Biochemist: The target's only tryptophan sits on a helix, right where this nanobody is modelled to dock. The target is an ENTH domain-containing protein from Glycine subgen. Soja.

Its sequence is: MASKMEFKIVKAMSHNDDPTNDKYIREILNLMSHSRGYIHACVTAVSKQLGKTRDWIVALKALMFVHRLMNEGPPLFQEEILYATR

The starting nanobody is: QVQLVETGGGLVQAGGSLRLSCAASGSTSSIRATGWFRQAPGKEREFVATINSDDGSTYYADSVKGRFTISRDNGKNMVYLQMHSLKPEDTAIYYCAALPRNYRAALAGSGYWGQGTQVTVSS

Structure prediction before any mutation:
Amino acid sequence: MASKMEFKIVKAMSHNDDPTNDKYIREILNLMSHSRGYIHACVTAVSKQLGKTRDWIVALKALMFVHRLMNEGPPLFQEEILYATR
Amino acid sequence: QVQLVETGGGLVQAGGSLRLSCAASGSTSSIRATGWFRQAPGKEREFVATINSDDGSTYYADSVKGRFTISRDNGKNMVYLQMHSLKPEDTAIYYCAALPRNYRAALAGSGYWGQGTQVTVSS
């Protein structure tokens, strides 16, 4: 669960303007629609990547990625993100 | 908090030019980079261009390289997107976004996105 999600998050947040980034975003959304465990894994992986990245282009693209997950993901994702930023 | 307001959108013919502006207010010294994103009807929001607040470095999506130029005026807390050789495919709502130096603030709030400005390119 967690390692599968982390792989997709790393790929979705890549520096390059790669069309396959959207594929991973869609897969992440699909996984989160199936269980709360995937939602928690996603929030954990995103927070980890943003905490580690020194690439400001990756960090900026991550804003779009999180914004999309907030709008298109399950409602519980928003709650988990807010809790993780306390 | 940072507030962002986009202006400069409108209707323009293919081949034309337009300049978008992003005005930042509030805690603007906390901004590490400013970027432009766009969203066409029925499509995902996509990255367009970004500029680093510290050194002015820029980075562009492949689809706009050579046609769009991002620039800044730090004295006025403004970031601009100069668009040339516009195509119908550039039609979208254009959003500016600010990357804070504290990435956790970015996760917490939608206050780092503008409300968008419409660009329509007619053939």

Structural biologist: That is target Trp56, beside a hydrophobic stretch that includes Leu60, Leu63 and Met64. All the structures and binding effects we discuss are computed, not measured in a laboratory. Numbering runs sequentially along each chain, without any antibody scheme.

Biochemist: Would G35V leave the nanobody binding any differently from the starting design?

Structural biologist: No, it is predicted to bind essentially the same. Gly35 in CDR1 only grazes target Leu60, whereas valine rests against it. Other contacts come and go, with binder Phe37 losing that same leucine, so gains and losses may cancel. The starting design remains the running best.

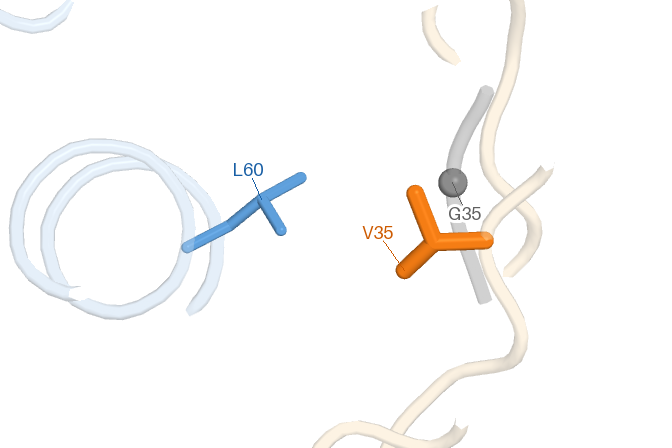
G35V beside target Leu60, with the old side chain gray, the new one orange and the target's residues blue. In every panel, a dashed line is a polar contact in that particular model; the text goes by what most predictions agree on, which may be fewer bonds.

Biochemist: Is the candidate with A33K and A98V worth pursuing for binding?

Structural biologist: No, it is predicted to bind far worse. Ala33 in CDR1 lies against target Trp56, and Ala98 in CDR3 skims target Leu63. With both replaced, the nanobody cannot be placed reliably. The larger side chains may crowd the interface, but I can't separate their effects.

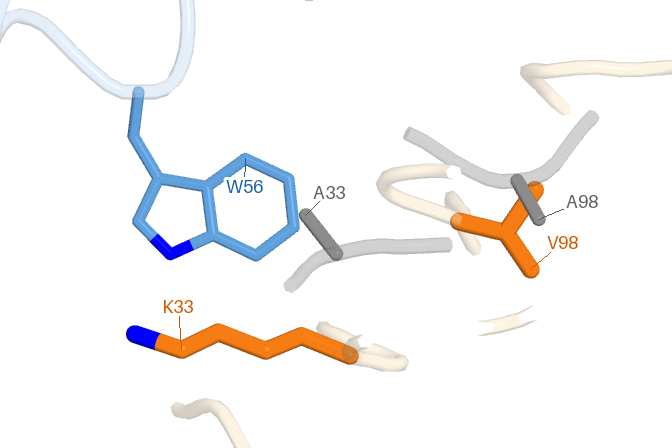
The A33K and A98V replacements, with target Trp56.

Biochemist: I only have budget for candidates that improve binding. Does T34Y qualify?

Structural biologist: It qualifies; predicted binding goes up. Neither threonine nor tyrosine at this CDR1 position keeps a steady hold on the target. Elsewhere, binder Tyr103 gains contact with target Trp56, while binder Leu99 loses target Leu63. The benefit may be indirect, through how the loops sit. T34Y joins the running best.

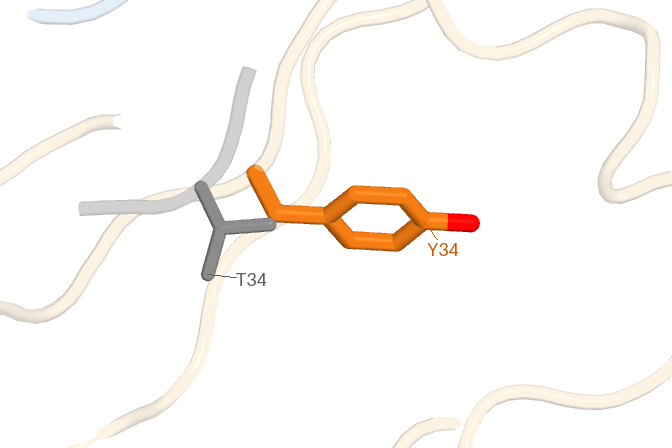
The T34Y replacement, with no target residue near enough to draw.

Biochemist: If the running best acquires T50H and A98L, which direction would binding move?

Structural biologist: Sharply downward, the prediction says. Thr50 in CDR2 nestles against target Trp56 and Leu60, while binder Ala98 just reaches target Leu63. Both replacements add bulk, and no dependable docking emerges. Either could be responsible.

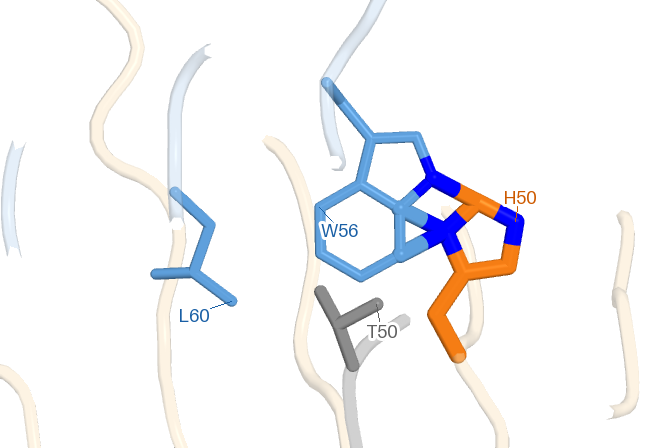
The T50H replacement, with target Trp56 and Leu60.

Biochemist: Would T50N alone bind any differently from the running best?

Structural biologist: Yes, far more weakly, as modelled. Threonine's fit against target Trp56 and Leu60 gives way to an uncertain complex. Asparagine is a little larger, more polar and lacks the methyl group, which plausibly suits that nonpolar surface poorly.

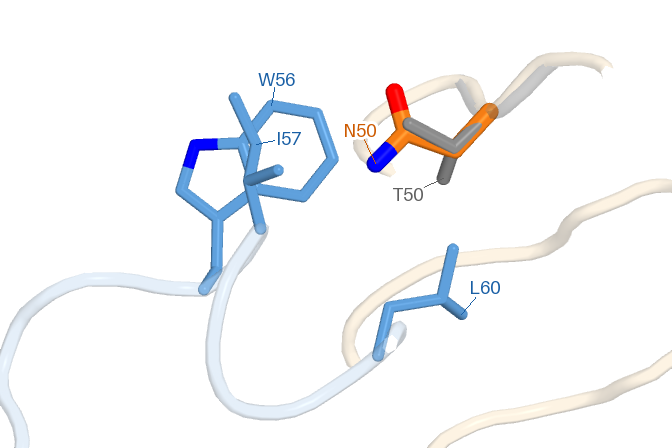
The T50N candidate laid onto the earlier design's pose, with target Trp56, Ile57 and Leu60.

Biochemist: Is T50K worth pursuing?

Structural biologist: No, its computed binding is far worse. A long, charged lysine replaces the threonine beside target Trp56 and Leu60, and again there is no trustworthy arrangement to inspect. Histidine, asparagine and lysine are all larger than threonine, so I suspect space is tight.

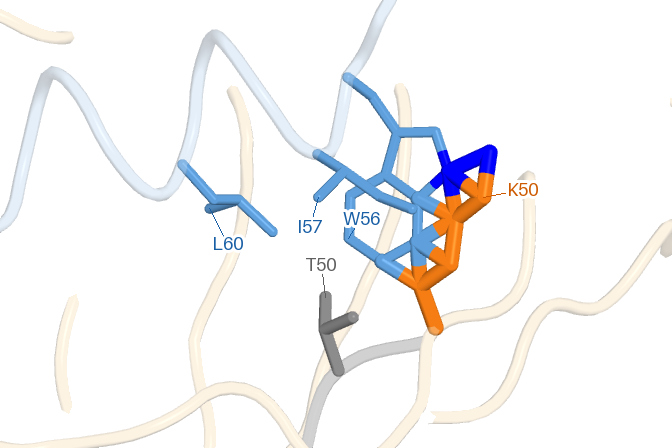
The T50K replacement, with target Trp56, Ile57 and Leu60.

Biochemist: Does R32K earn a place in my budget?

Structural biologist: It does; binding is predicted to rise. Arginine at this CDR1 position leans on target Trp56, and so does lysine. The positive charge stays, with a smaller end group, but the contacts don't explain the gain. The running best now carries T34Y and R32K.

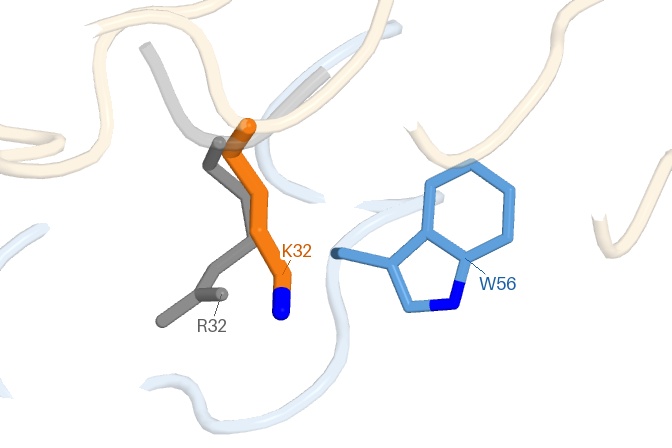
The R32K replacement, with target Trp56.

Biochemist: Suppose it acquires S57P and L107N. Which way does binding go?

Structural biologist: Downward, by prediction. Serine and proline at CDR2 position 57 both merely brush target Trp56. Leu107 in CDR3 covers target Ser47, Leu50, Ile81 and Thr85, whereas asparagine keeps only Thr85. Binder Arg104 also loses its hydrogen bond to the backbone of target Ser47. A polar amide on a largely greasy patch is a likely cause, though the proline may contribute.

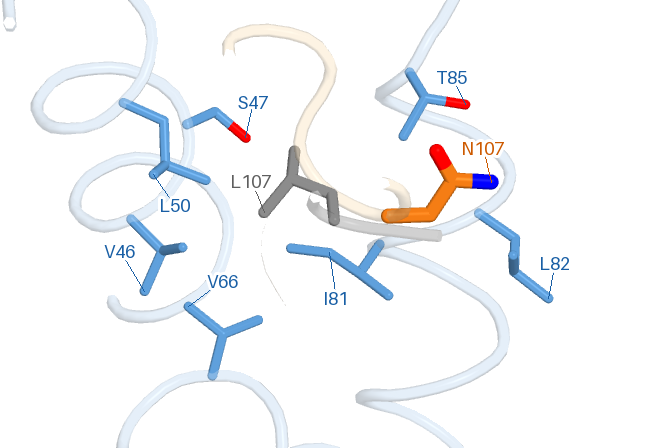
The L107N replacement, with target residues including Ser47, Leu50, Ile81 and Thr85.

Biochemist: Would S110L make any difference to binding?

Structural biologist: No, essentially none is predicted. Neither serine nor leucine at this CDR3 position engages the target consistently, so the added hydrophobic surface apparently has no partner. The running best keeps serine.

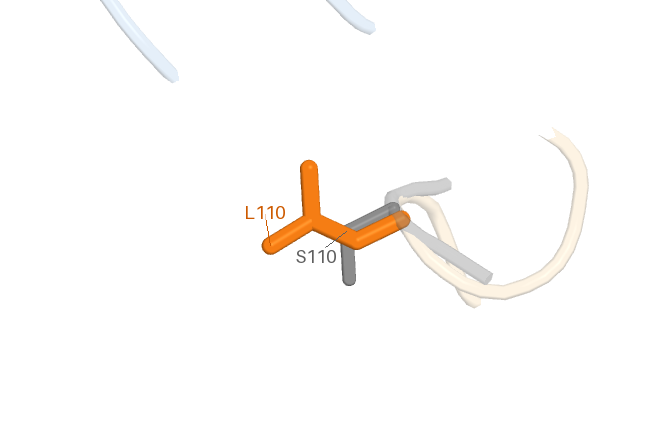
The S110L replacement, with no target residue near enough to draw.

Biochemist: Is the candidate combining Y59W and Y103L worth following up?

Structural biologist: No, it is expected to bind far worse. Tyr59 in CDR2 lies against target His15 and Ile57 and hydrogen-bonds to the His15 backbone; tryptophan keeps the packing but loses the bond. Tyr103 in CDR3 spans target Leu50, Thr53, Trp56 and Ala59, while leucine reaches only Ala59. Binder Lys32 also leaves target Trp56. The missing hydrogen bond and the missing ring could both matter.

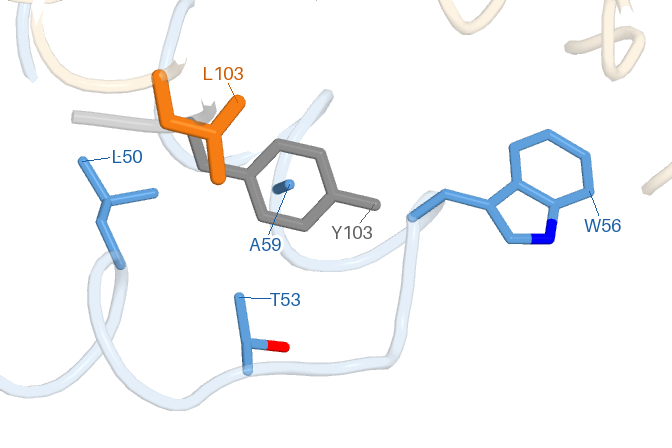
The Y103L replacement, with target Leu50, Thr53, Trp56 and Ala59.

Biochemist: With my budget limited to improvements, does R104Q qualify?

Structural biologist: It doesn't; predicted binding is flat. Arg104 in CDR3 hydrogen-bonds to target Ser47, including its backbone. Glutamine preserves that bonding and adds contact with target Leu50 and Gly51, to no evident benefit. The charge seems dispensable, but the running best keeps arginine.

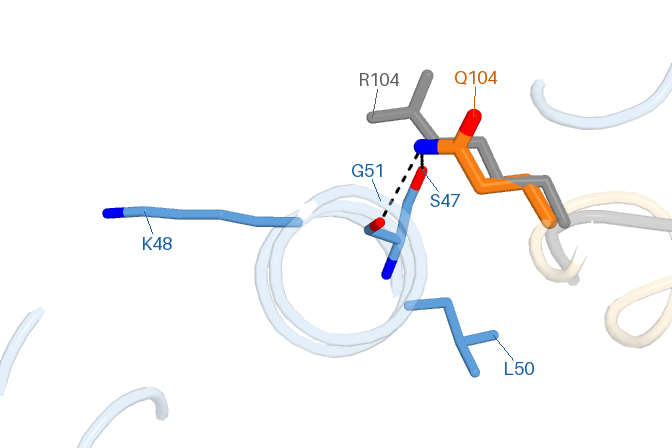
The R104Q replacement, with target Ser47, Lys48, Leu50 and Gly51.

Biochemist: If the running best takes on T50I and L107H, where does binding move?

Structural biologist: Far downward, as computed. Binder Thr50 normally meets target Trp56 and Leu60, and binder Leu107 the patch around target Leu50 and Ile81, but this candidate has no convincing placement. Isoleucine may be too large despite being hydrophobic, or histidine too polar for its patch, or both.

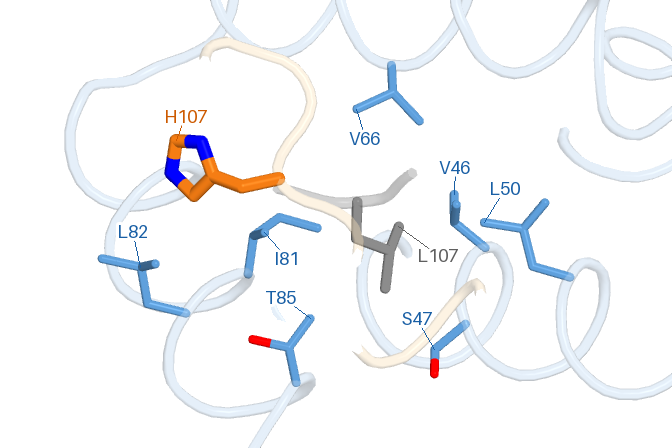
L107H, with the candidate laid onto the earlier design's pose, among target residues including Leu50, Ile81 and Thr85.

Biochemist: Would K32L with Y103L change how the nanobody binds?

Structural biologist: Yes, it is predicted to bind far more weakly. Binder Lys32 and Tyr103 both touch target Trp56 in the running best; with leucines there, the docking is too uncertain to read. Both candidates containing Y103L fare badly, which suggests the aromatic ring matters, although neither tests it alone.

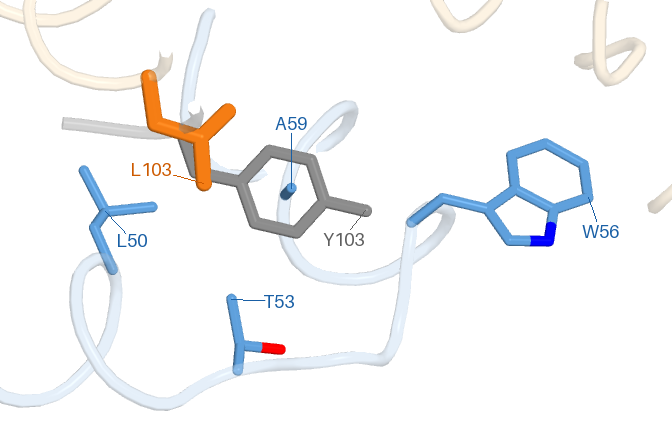
The Y103L replacement beside target Leu50, Thr53, Trp56 and Ala59.

Biochemist: Is G35Y plus Y59L worth pursuing?

Structural biologist: No, modelled binding is worse. Binder Tyr35 reaches target Leu60 and Met64, where glycine hardly met Leu60, but framework Phe37, Phe47 and Trp113 each give up some contact. Binder Leu59 retains target Ile57 and loses both the packing and the hydrogen bond with target His15. Crowding at one position or lost grip at the other could explain it.

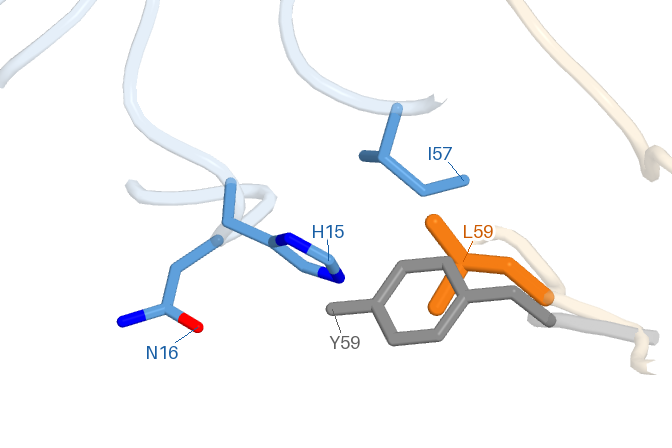
The Y59L replacement, with target His15, Asn16 and Ile57.

Biochemist: Does N52I qualify for my budget?

Structural biologist: It doesn't; predicted binding falls steeply. Asn52 in CDR2 sits against target Trp56, and with isoleucine the nanobody finds no reliable position. Perhaps the branched side chain fits poorly or disturbs the loop. Facing a tryptophan doesn't guarantee that a greasier residue helps.

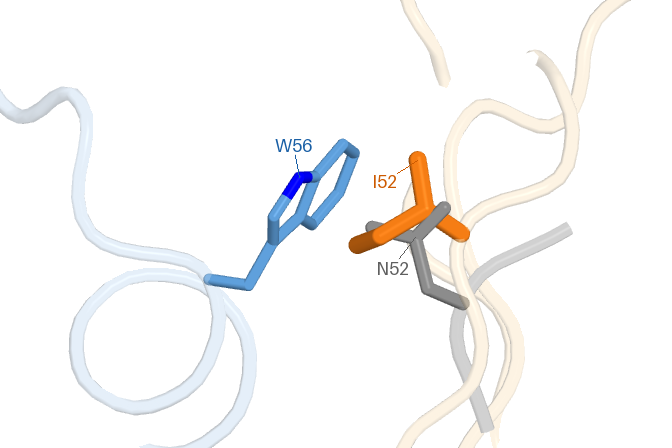
The N52I replacement, with target Trp56.

Biochemist: Imagine the running best acquires S53W and A106V. Which direction would binding move?

Structural biologist: Upward, and by a large predicted margin. Ala106 in CDR3 only skims target Leu63 and Val66, while valine settles against target Leu50, Ala62 and Leu63. Binder Leu107, Ala108 and Tyr112 gain target Val46, Thr85 and Leu63 respectively, though binder Lys32 loses target Trp56. Position 53 in CDR2 has no lasting target contact before or after. Valine plausibly fills a hydrophobic hollow, but the new tryptophan could help indirectly, so the credit stays with the pair. Both are carried forward.

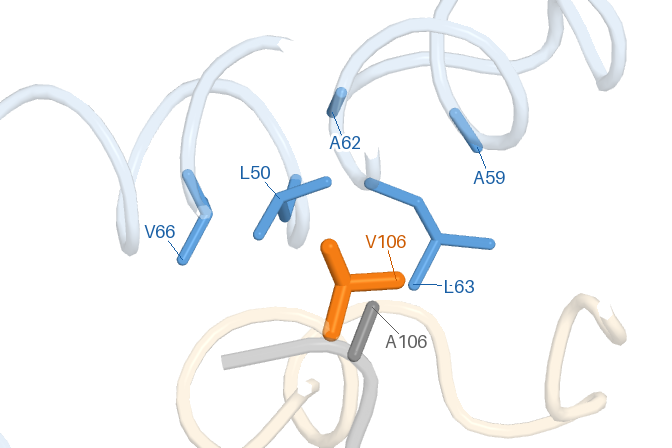
The A106V replacement, with target Leu50, Ala59, Ala62, Leu63 and Val66.

Biochemist: Which design is best overall?

Structural biologist: The one carrying R32K, T34Y, S53W and A106V. It is predicted to bind far better than the start, with a confidently modelled interface.

Its sequence is: QVQLVETGGGLVQAGGSLRLSCAASGSTSSIKAYGWFRQAPGKEREFVATINWDDGSTYYADSVKGRFTISRDNGKNMVYLQMHSLKPEDTAIYYCAALPRNYRAVLAGSGYWGQGTQVTVSS

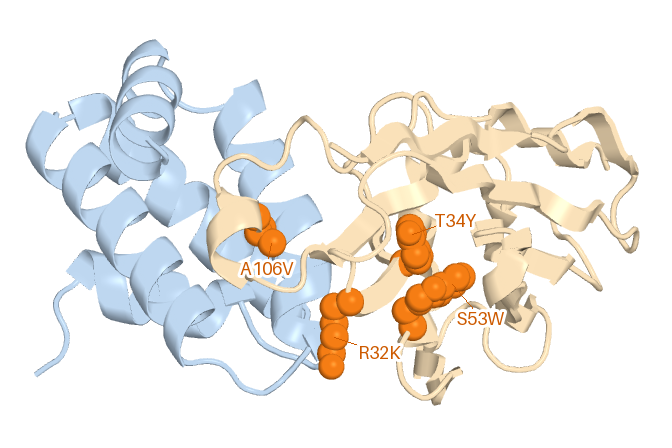
The whole final complex, with the target pale blue, the binder pale orange and the side chains that differ from the start as orange spheres.

Biochemist: So what does this target want from a binder?

Structural biologist: The predictions favor a close fit around target Trp56 and Leu60, with compact Ala33, Thr50 and Asn52 on the binder, joined by Leu99 and the broad ring of Tyr103. They favor aliphatic Val106 and Leu107 in CDR3 against the patch formed by target Leu50, Leu63 and Ile81.

Framework Phe37, Phe47 and Trp113 extend the nonpolar cover, and binder Glu44 pairs with target Arg68, though no candidate tests those positions. At the edges, binder Tyr59 appears to suit target His15 and Ile57, and either arginine or glutamine at binder position 104 can hydrogen-bond to target Ser47. The favored binder also keeps Lys32, Tyr34 and Trp53, whose roles direct contacts don't explain.

The predictions argue against enlarging binder Thr50 or putting isoleucine at position 52. Less certainly, because those replacements come in pairs, they disfavor a long, charged side chain at binder position 33, losing the ring at 103 and placing a polar residue at 107.